Sequential redesign of a helical minibinder against an HPt domain

The target is an HPt domain-containing protein from Thiocapsa imhoffii; HPt domains are known for relaying phosphoryl groups in bacterial signaling. Every structure and every binding outcome described here is computed, and none has been measured.

Target sequence: MTAWWTSVTATPANPAGQSAAPADDESRPLPAPDPGEVLDLAVLIRLEADLGRESVRELLTLFGSEAARRCTRLEAAIAAGDPLEAAKEAHALKGSALTFGACRLSACALSFEQAGRGGDLNFIVQSMPQLLGLLQETQRQLGAHFGA

Starting design: GNEFLDSLYKRLERMDADSPPVNVLLNVVYRVMMELPEIENSEGREEKVRDLKRRANRIMDELVAAYDLSSELKEIVELIRSFLDAVEEAVSS

Predicted structure:
């Protein structure tokens, strides 16, 4: 037992002011999906341009474990018969996958989110092996991109 | 665990997951949550806390430079920085 970090808290040293909501949502064409590719490398390369390759590599070292944790929570929501909790976990996985260009994983997570919001846990149960397979393949391709 | 980190992680989880800055900050907080228990049981823990702080701040500096963050996300960035400062002081006490 050590408590040197477990009770640490923080307050903002410089509280943020109120900000206007920017953002614009313009329709844009999406490239046709390539059935043989689970990563959109253009998205990943853009993120590297924005944050630097080393920072993106750092972020991705935990992507797999975080995604796996969400899959475990998704399975727990299924077992509890809680489709809204399943939708919440799927929504978060969708966003994380999309940020790193994991387009097939994100699309699968979106379908799980929609099914959960509609109360259709059977779809999620039947499709769970596909989600897990896409997660595994996504991690493999991310590894190949950074140091394979 | 750490209740402050847990609450910060949950706060980010409730935000728009389609936002790259939200997902980047989620990953930063998750990294801190996973690394601190490992540092607690290792030699050179002061240096490892400094390294964790440096790496987390580098990612957040780049995020702030590349994106126009909402005031809520700017607050969360500063909370993470202040938390890491406090952890560094605690490990040195």
């Amino acid at each position: 037992m050590t408590a040197w970090w477990t009770s640490v808290t923080a307050t903002p040293a410089n509280p943020a002011g109120q900000s206007a909501a920017p953002a614009d949502d313009e329709s844009r064409p999406l490239p046709a999906p390539d059935p043989g590719e689970v990563l959109d490398l253009a998205v990943l390369i853009r993120l590297e341009a924005d944050l630097g390759r080393e920072s993106v590599r750092e972020l991705l070292t935990l992507f797999g474990s975080e995604a796996a944790r969400r899959c475990t929570r998704l399975e727990a929501a299924i077992a509890a018969g809680d489709p809204l909790e399943a939708a919440k976990e799927a929504h978060a996985l969708k966003g994380s996958a999309l940020t790193f260009g994991a387009c097939r994983l994100s699309a699968c997570a979106l379908s799980f989110e929609q099914a959960g919001r509609g109360g259709d846990l059977n779809f999620i149960v039947q499709s769970m092996p596909q989600l897990l397979g896409l997660l595994q393949e996504t991690q493999r391709q991310l590894g190949a991109h950074f140091g394979a | 665990g750490n209740e402050f980190l847990d609450s910060l992680y949950k706060r980010l989880e409730r935000m728009d997951a389609d936002s790259p800055p939200v997902n980047v900050l989620l990953n930063v907080v998750y990294r801190v949550m996973m690394e601190l228990p490992e540092i607690e049981n290792s030699e050179g823990r002061e240096e490892k806390v400094r390294d964790l702080k440096r790496r987390a701040n580098r990612i957040m500096d780049e995020l702030v430079a590349a994106y126009d963050l909402s005031s809520e996300l700017k607050e969360i960035v500063e909370l993470i920085r202040s938390f890491l400062d406090a952890v560094e002081e605690a490990v040195s006490s």

The starting design is a 93-residue minibinder of four helices. Its helix 2 and helix 3 lie against the target's helices, where binder Val24, Asn27 and Ile59 pack on target Leu59 and binder Leu63 packs on target Leu51. Charged and polar side chains surround this core: binder Arg55 pairs with target Glu58, binder Glu13 with target Arg70 and Arg73, and binder Tyr9 hydrogen-bonds to target Glu66, Arg69 and Arg70. Helix 4 and the binder's N-terminus hold the target's flexible N-terminal segment, chiefly Trp4 to Pro12. Each candidate below carries two mutations and is compared with the running best, which at first is this design.

1. The first candidate is Pro37Phe + Glu62Ile. In helix 2, Pro37 packs on target Trp5; in helix 3, Glu62 packs on target Leu51 and hydrogen-bonds to target Ser55. Computed binding goes down sharply, and the starting design remains the running best. The model finds no reliable placement for either new side chain. A plausible factor is that isoleucine cannot replace the hydrogen bond to Ser55, but the pair leaves the two effects unseparated.

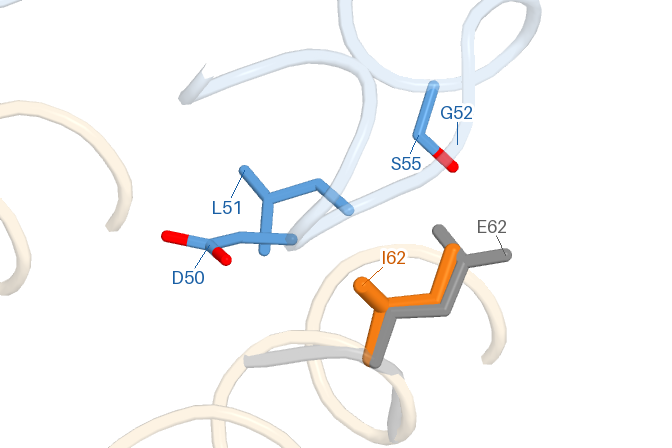
Close-up of Glu62Ile laid onto the earlier design's pose, with the old side chain gray, the new one orange and target residues Asp50, Leu51, Gly52 and Ser55 blue. Each close-up shows one of several predicted models, with close polar atoms joined by dashes; some don't hold up in repeat predictions, and the text doesn't count them.

2. Ser71Thr + Glu75Ile alters helix 4. Ser71 has no steady target contact, while Glu75 packs on target Pro12. The candidate is a far poorer predicted binder and is dropped. Ile75 now packs on target Asn14 and Ala16, and Thr71 still touches nothing steadily. Elsewhere, binder Asn23 gains packing on target Gly95 and binder Arg58 on target Glu54, while Glu40 exchanges its hydrogen bond to target Trp5 for one from its backbone to target Trp4. These contacts do not explain so large a drop.

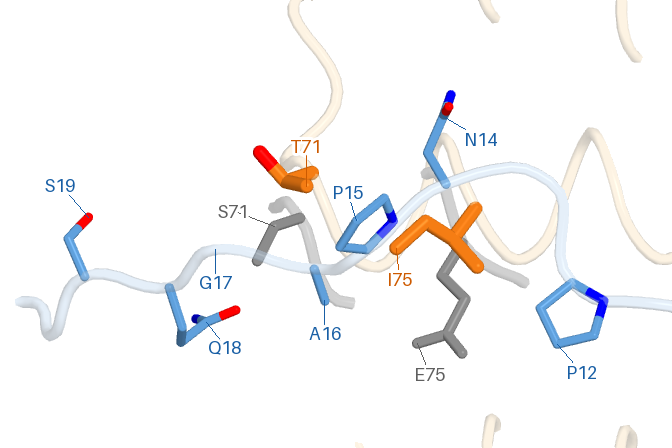
Close-up of Ser71Thr and Glu75Ile, with target residues Pro12, Asn14, Pro15, Ala16, Gly17, Gln18 and Ser19.

3. Ile59Thr + Tyr67Met changes the end of helix 3 and the loop after it. Ile59 packs on target Ser55, Glu58 and Leu59; Tyr67 packs on target Asp50 and Leu51 and hydrogen-bonds to Asp50. The modelled interaction is essentially unchanged, so the running best stands. Thr59 keeps its packing on Ser55 and Leu59 and adds a hydrogen bond to Ser55, whereas Met67 only grazes target Leu47 and Asp50. Binder Val24 also gains packing on target Leu51. The likeliest reading is that small gains and losses cancel.

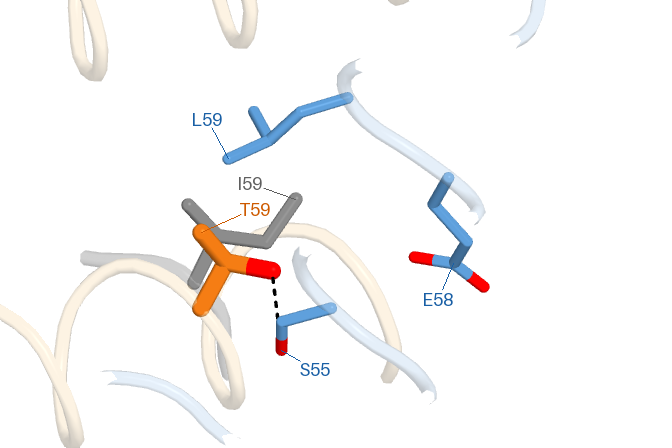
Close-up of Ile59Thr, with target residues Ser55, Glu58 and Leu59.

4. Glu13Trp + Ala17Ser falls at the end of helix 1 and in the following loop. Glu13 forms salt bridges with target Arg70 and Arg73, and Ala17 lies only loosely against target His91, Ala92, Gly95 and Ser96. The modelled interaction gets much weaker, and neither mutation is kept. No trustworthy position emerges for Trp13 or Ser17. Tryptophan carries no charge to pair with the two arginines, which probably contributes.

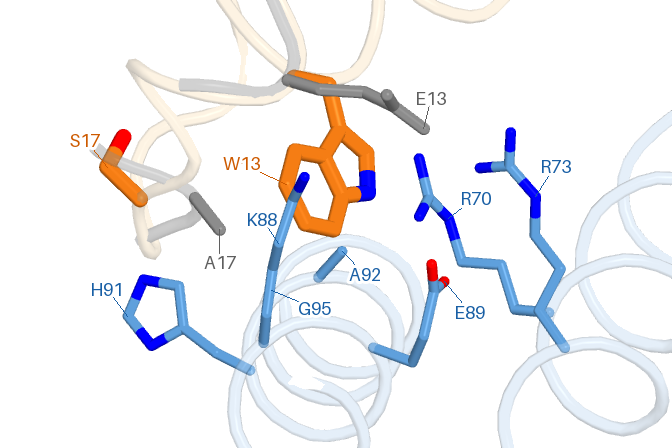
Close-up of Glu13Trp and Ala17Ser laid onto the earlier design's pose, with target residues Arg70, Arg73, Lys88, Glu89, His91, Ala92 and Gly95.

5. Gly1Ser + Pro20Val pairs a change at the N-terminus with one at the start of helix 2. Gly1 makes only slight contact with target Trp5 and Thr6, as Pro20 does with target Thr99. Computed binding goes up by a large margin, and both mutations enter the running best. Ser1 touches the target as lightly as glycine did, but Val20 now packs on Thr99. Added nonpolar contact from valine may help, though one modest new contact hardly accounts for the size of the gain.

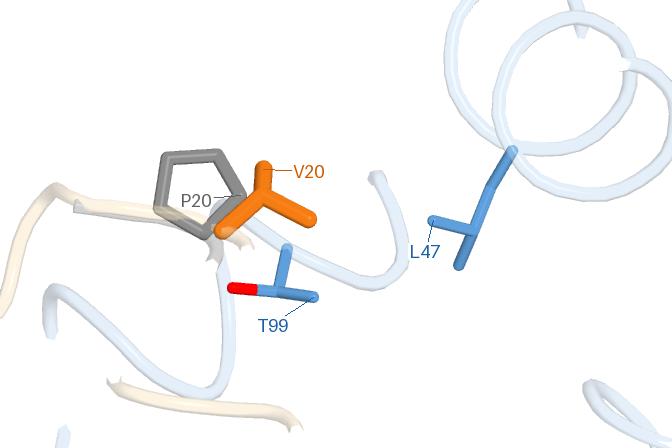
Close-up of Pro20Val, with target residues Leu47 and Thr99.

6. Tyr30Phe + Arg31Leu makes the middle of helix 2 less polar. Tyr30 packs on target Leu62, Glu66 and Arg69. Arg31 packs on target Glu58 and Leu62, forms a salt bridge with Glu58, and hydrogen-bonds to Glu58's backbone and to target Thr61. The candidate is a better predicted binder, and both mutations are carried forward. Phe30 packs on target Ser65, Glu66 and Arg69, and Leu31 on Leu62 alone. Binder Tyr9, Asn23 and Asn27 gain packing on target Glu66, Ser96 and Leu62 respectively, while Val49 loses its packing on target Trp4. Leucine probably suits nonpolar Leu62, and this seems to outweigh the lost polar contacts.

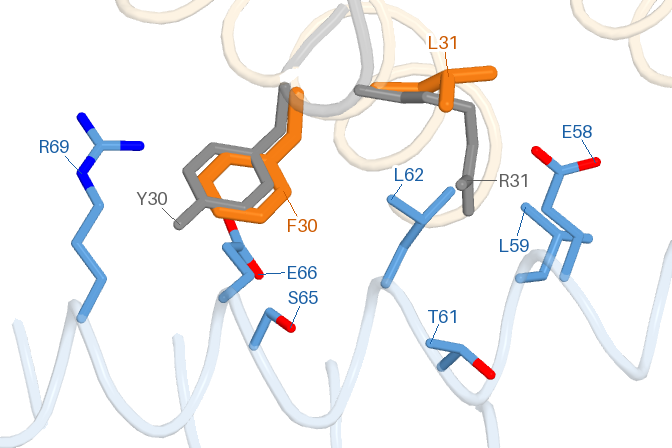
Close-up of Tyr30Phe and Arg31Leu, with target residues Glu58, Leu59, Thr61, Leu62, Ser65, Glu66 and Arg69.

7. Leu63Tyr + Tyr67Phe returns to the end of helix 3. Leu63 packs on target Leu51; Tyr67 packs on target Asp50 and Leu51 and hydrogen-bonds to Asp50. The result is a poorer predicted binder, so the running best is unchanged. Tyr63 merely brushes Leu51, and Phe67 packs on target Asp25 instead. Val49 regains target Trp4, but Tyr9 and Asn23 lose their packing on Glu66 and Ser96, and Val24 trades target Leu59 for Leu51. The larger, more polar tyrosine may fit poorly against Leu51, although Phe67 could share the blame.

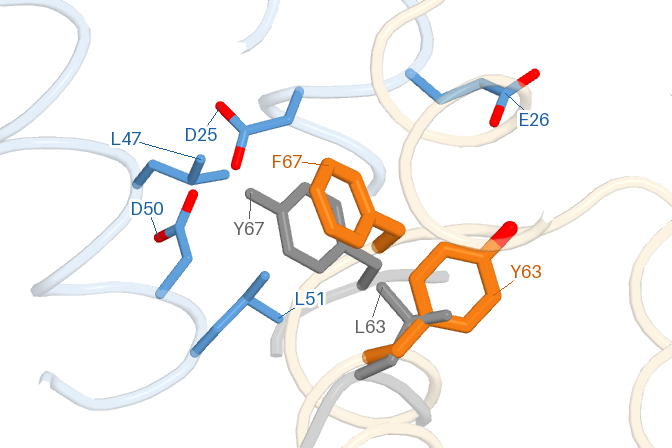
Close-up of Leu63Tyr and Tyr67Phe, with target residues Asp25, Glu26, Leu47, Asp50 and Leu51.

8. Glu62Tyr + Leu63Gly changes two neighbors in helix 3. Glu62 packs on target Leu51 and hydrogen-bonds to target Ser55, while Leu63 also packs on Leu51. Computed binding falls steeply, and the candidate is set aside. Neither replacement has a dependable modelled position. Glycine has no side chain with which to cover Leu51, a likely part of the loss, but the test cannot divide it between the two positions.

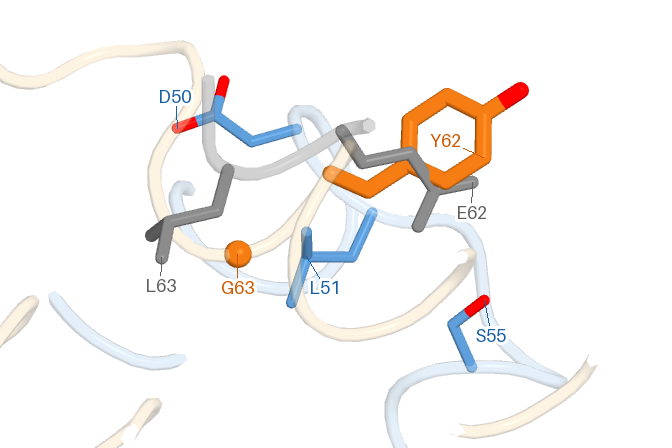
Close-up of Glu62Tyr and Leu63Gly, with target residues Asp50, Leu51 and Ser55.

9. Glu72Leu + Ala90Trp places two larger nonpolar contributions on helix 4. Glu72 lightly touches target Gln18 and Ala20, and Ala90 does the same with target Trp4 and Val8. As a predicted binder, the candidate is neither better nor poorer to any clear degree, and it does not replace the running best. Leu72 has no steady contact, while Trp90 packs on Trp4. The aromatic contact at 90 apparently adds little, or is offset by the change at 72.

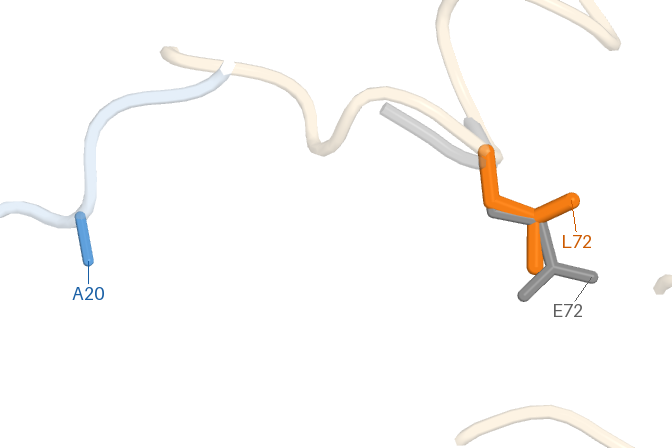
Close-up of Glu72Leu, with target residue Ala20.

10. Asn27Tyr + Leu31His alters helix 2, including the leucine introduced earlier. Asn27 hydrogen-bonds to the backbone of target Leu59 and packs on target Leu62 and Phe100; Leu31 packs on Leu62. The modelled interaction gets far weaker, and the running best keeps Asn27 and Leu31. Yet Tyr27 packs on target Leu62, Phe63, Glu66, Ser96 and Phe100 and hydrogen-bonds to Ser96, and His31 still packs on Leu62. Binder Val49 regains target Trp4, but Tyr9, Val20 and Asn23 lose packing on Glu66, Thr99 and Ser96. Tyrosine's bulk may disturb these neighbors.

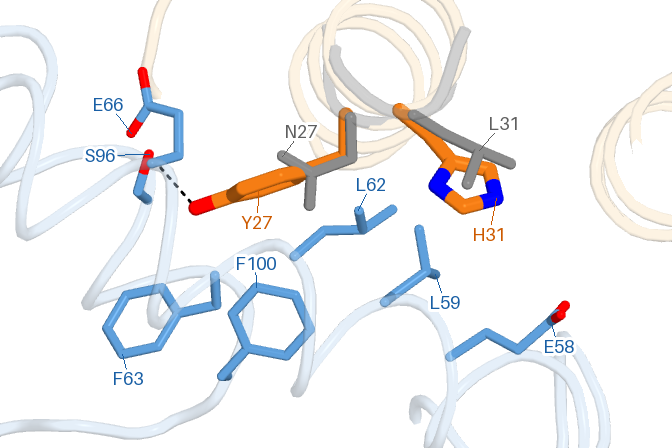
Close-up of Asn27Tyr and Leu31His, with target residues Glu58, Leu59, Leu62, Phe63, Glu66, Ser96 and Phe100.

11. Glu40Ala + Val87Ala trims two side chains near the target's N-terminal segment. Glu40, at the end of helix 2, packs on target Ala3; Val87, in helix 4, packs on target Trp4 and Val8. Computed binding holds level, and neither alanine is adopted. Ala40 has only glancing contact with target Met1 and Trp5, and Ala87 has none that is steady. The lost packing seems to contribute little to the prediction.

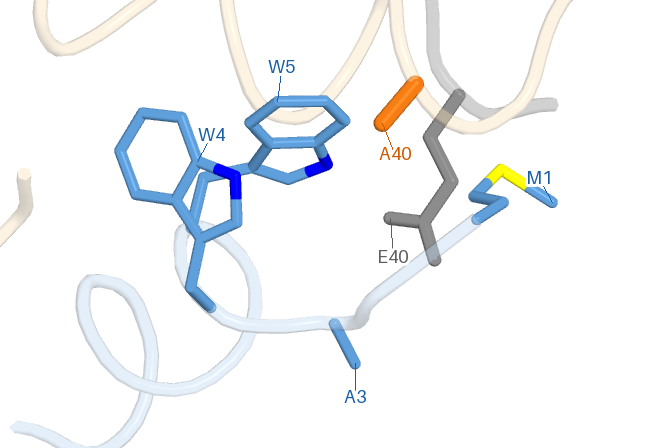
Close-up of Glu40Ala, with target residues Met1, Ala3, Trp4 and Trp5.

12. Tyr9Gln + Glu62Gln exchanges two residues for glutamine. Tyr9, in helix 1, hydrogen-bonds to target Glu66 and Arg70 and packs on Glu66; Glu62 packs on target Leu51 and hydrogen-bonds to target Ser55. The candidate is a poorer predicted binder, and the running best stays in place. Gln62 retains both contacts and adds a hydrogen bond to the backbone of Leu51, while Gln9 just skims target Arg69. Asn27 also loses its hydrogen bond to Leu59's backbone, and Tyr67 its packing on Leu51. Loss of the larger aromatic side chain at 9 is the more likely cause, though not an isolated one.

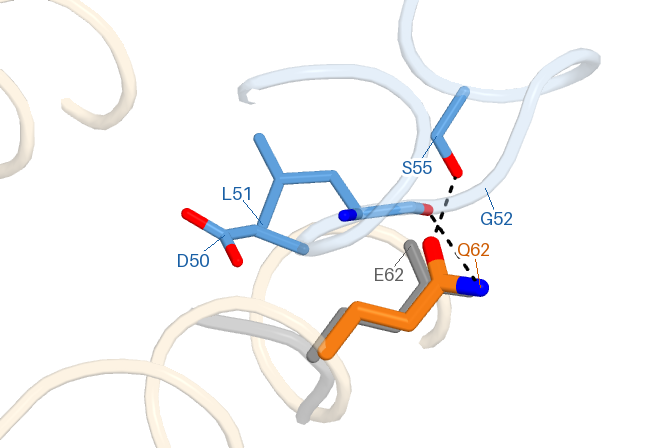
Close-up of Glu62Gln, with target residues Asp50, Leu51, Gly52 and Ser55.

13. Leu36His + Ala86Glu brings polar side chains to helices 2 and 4. Leu36 packs on target Trp5, and Ala86 makes faint contact with target Val8 and Thr9. No clear change in computed binding follows, so the running best is retained. The pose shifts, and neither His36 nor Glu86 holds a steady contact. Binder Asn2 loses its hydrogen bonds to the backbones of target Trp5 and Thr6 and its packing on Trp5. The contacts alone would suggest a loss, so they leave the level result unexplained.

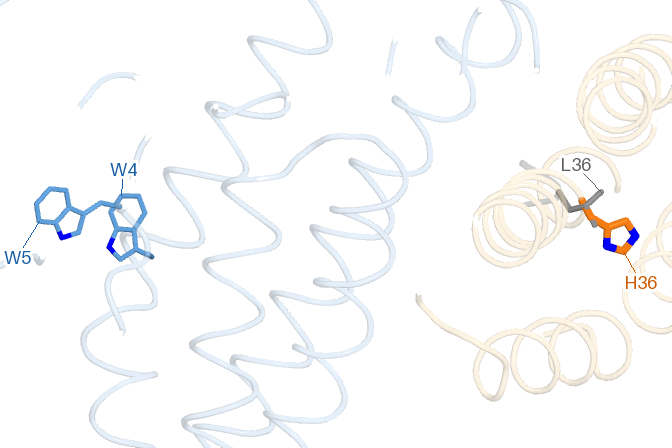
Close-up of Leu36His, with target residues Trp4 and Trp5.

14. Tyr9Arg + Arg55Tyr touches helices 1 and 3. Tyr9 hydrogen-bonds to target Glu66 and Arg70 and packs on Glu66; Arg55 packs on target Glu58 and forms a salt bridge with it. The modelled interaction weakens greatly, and the pair is rejected. Neither new side chain can be placed with confidence. Charge offers a likely reason: Arg9 would bring a positive group near target Arg70, while Tyr55 cannot form the salt bridge to Glu58.

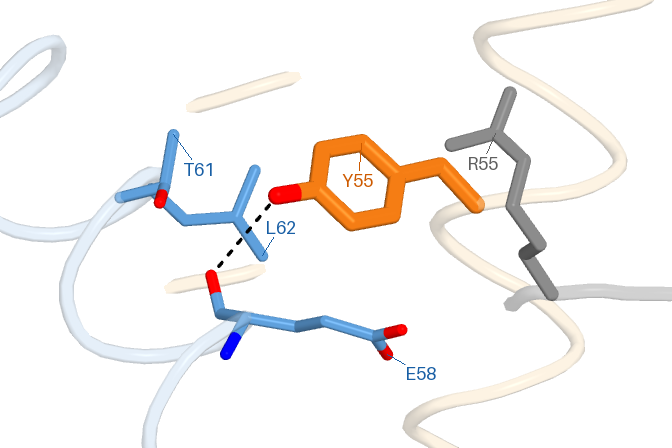
Close-up of Arg55Tyr, with target residues Glu58, Thr61 and Leu62.

15. Asn23Tyr + Asn27Leu replaces two asparagines in helix 2. Asn23 packs on target Ser96, Thr99 and Phe100 and hydrogen-bonds to Thr99; Asn27 hydrogen-bonds to the backbone of target Leu59 and packs on Leu62 and Phe100. Computed binding goes up, and both mutations join the running best. Tyr23 packs on target Gly95, Ser96, Thr99 and Phe100, and Leu27 on Leu59, Leu62, Phe63, Glu66 and Phe100. Val20 gains target Leu47 and Leu26 gains Glu66, while Tyr9 loses its packing on Glu66. Broader nonpolar and aromatic packing probably outweighs the lost hydrogen bonds.

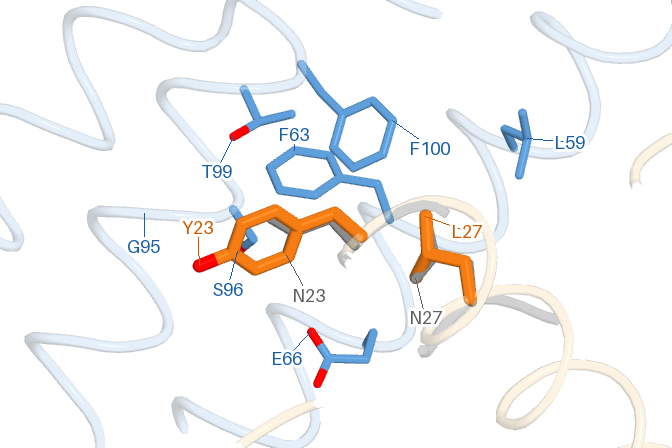
Close-up of Asn23Tyr and Asn27Leu, with target residues Leu59, Phe63, Glu66, Gly95, Ser96, Thr99 and Phe100.

16. Val49Gln + Val87Ala changes helices 3 and 4 where both valines pack on target Trp4; Val87 also packs on target Val8. The candidate is about as good a predicted binder as the running best and does not displace it. Gln49 and Ala87 have no steady contacts, the pose shifts, and Asn2 loses its hydrogen bonds to the backbones of Trp5 and Thr6 and its packing on Trp5. The prediction apparently depends little on these contacts around the N-terminal segment.

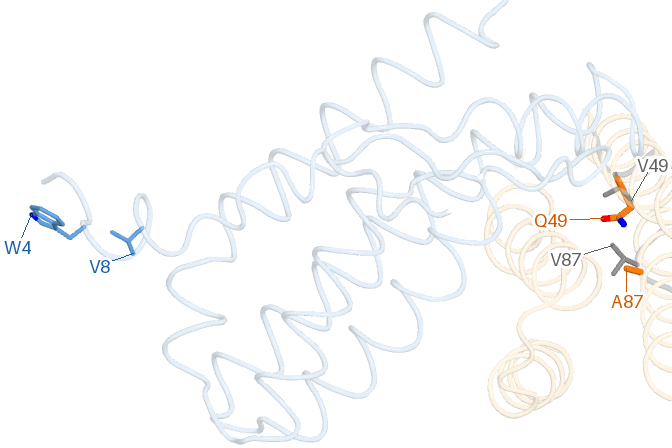
Close-up of Val49Gln and Val87Ala, with target residues Trp4 and Val8.

The overall best is the candidate from paragraph 15, a far better predicted binder than the starting design. It combines Gly1Ser, Pro20Val, Asn23Tyr, Asn27Leu, Tyr30Phe and Arg31Leu.

Final design: SNEFLDSLYKRLERMDADSVPVYVLLLVVFLVMMELPEIENSEGREEKVRDLKRRANRIMDELVAAYDLSSELKEIVELIRSFLDAVEEAVSS

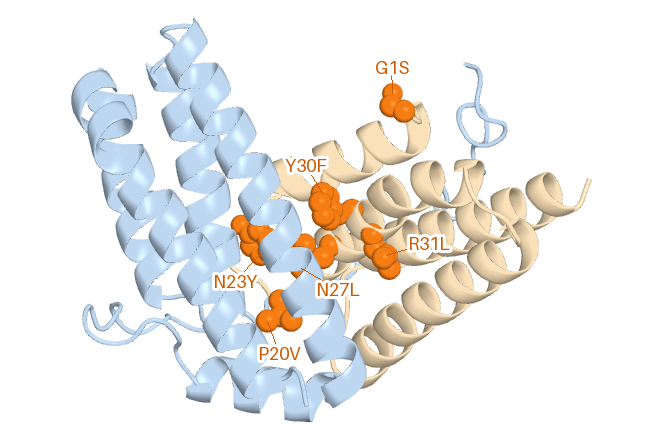
The whole final complex, with the target pale blue, the binder pale orange and the side chains that differ from the start shown as orange spheres.

Taken together, the predictions favor a binder whose helix 2 presents a mostly nonpolar face to this target. Valine at 20, tyrosine at 23, and leucine at 27 and 31 cover the surface formed by target Leu47, Leu59, Leu62, Phe63, Thr99 and Phe100, with phenylalanine at 30 beside them. Size still matters: leucine at 27 is favored, whereas tyrosine there appears in a much poorer candidate, albeit alongside histidine at 31. Because all the gains came in pairs, no single mutation can claim one.

Around that face, the predictions favor keeping polar and charged partners: tyrosine at 9 near target Glu66 and Arg70, glutamate at 13 for Arg70, arginine at 55 for Glu58, and glutamate at 62 for Ser55. Every candidate that changed one of these was predicted to bind less well, but always with a second mutation present. Leucine at 63, against target Leu51, is best kept on the same evidence, and the Ser71Thr + Glu75Ile pair is best avoided.

Contacts with the target's N-terminal segment look more forgiving. Changes at binder positions 36, 40, 49, 87 and 90 left computed binding about level in the pairs tried, as did threonine at 59 with methionine at 67. The predictions therefore favor spending design effort on the helix 2 face first, while leaving the surrounding charge pairs intact.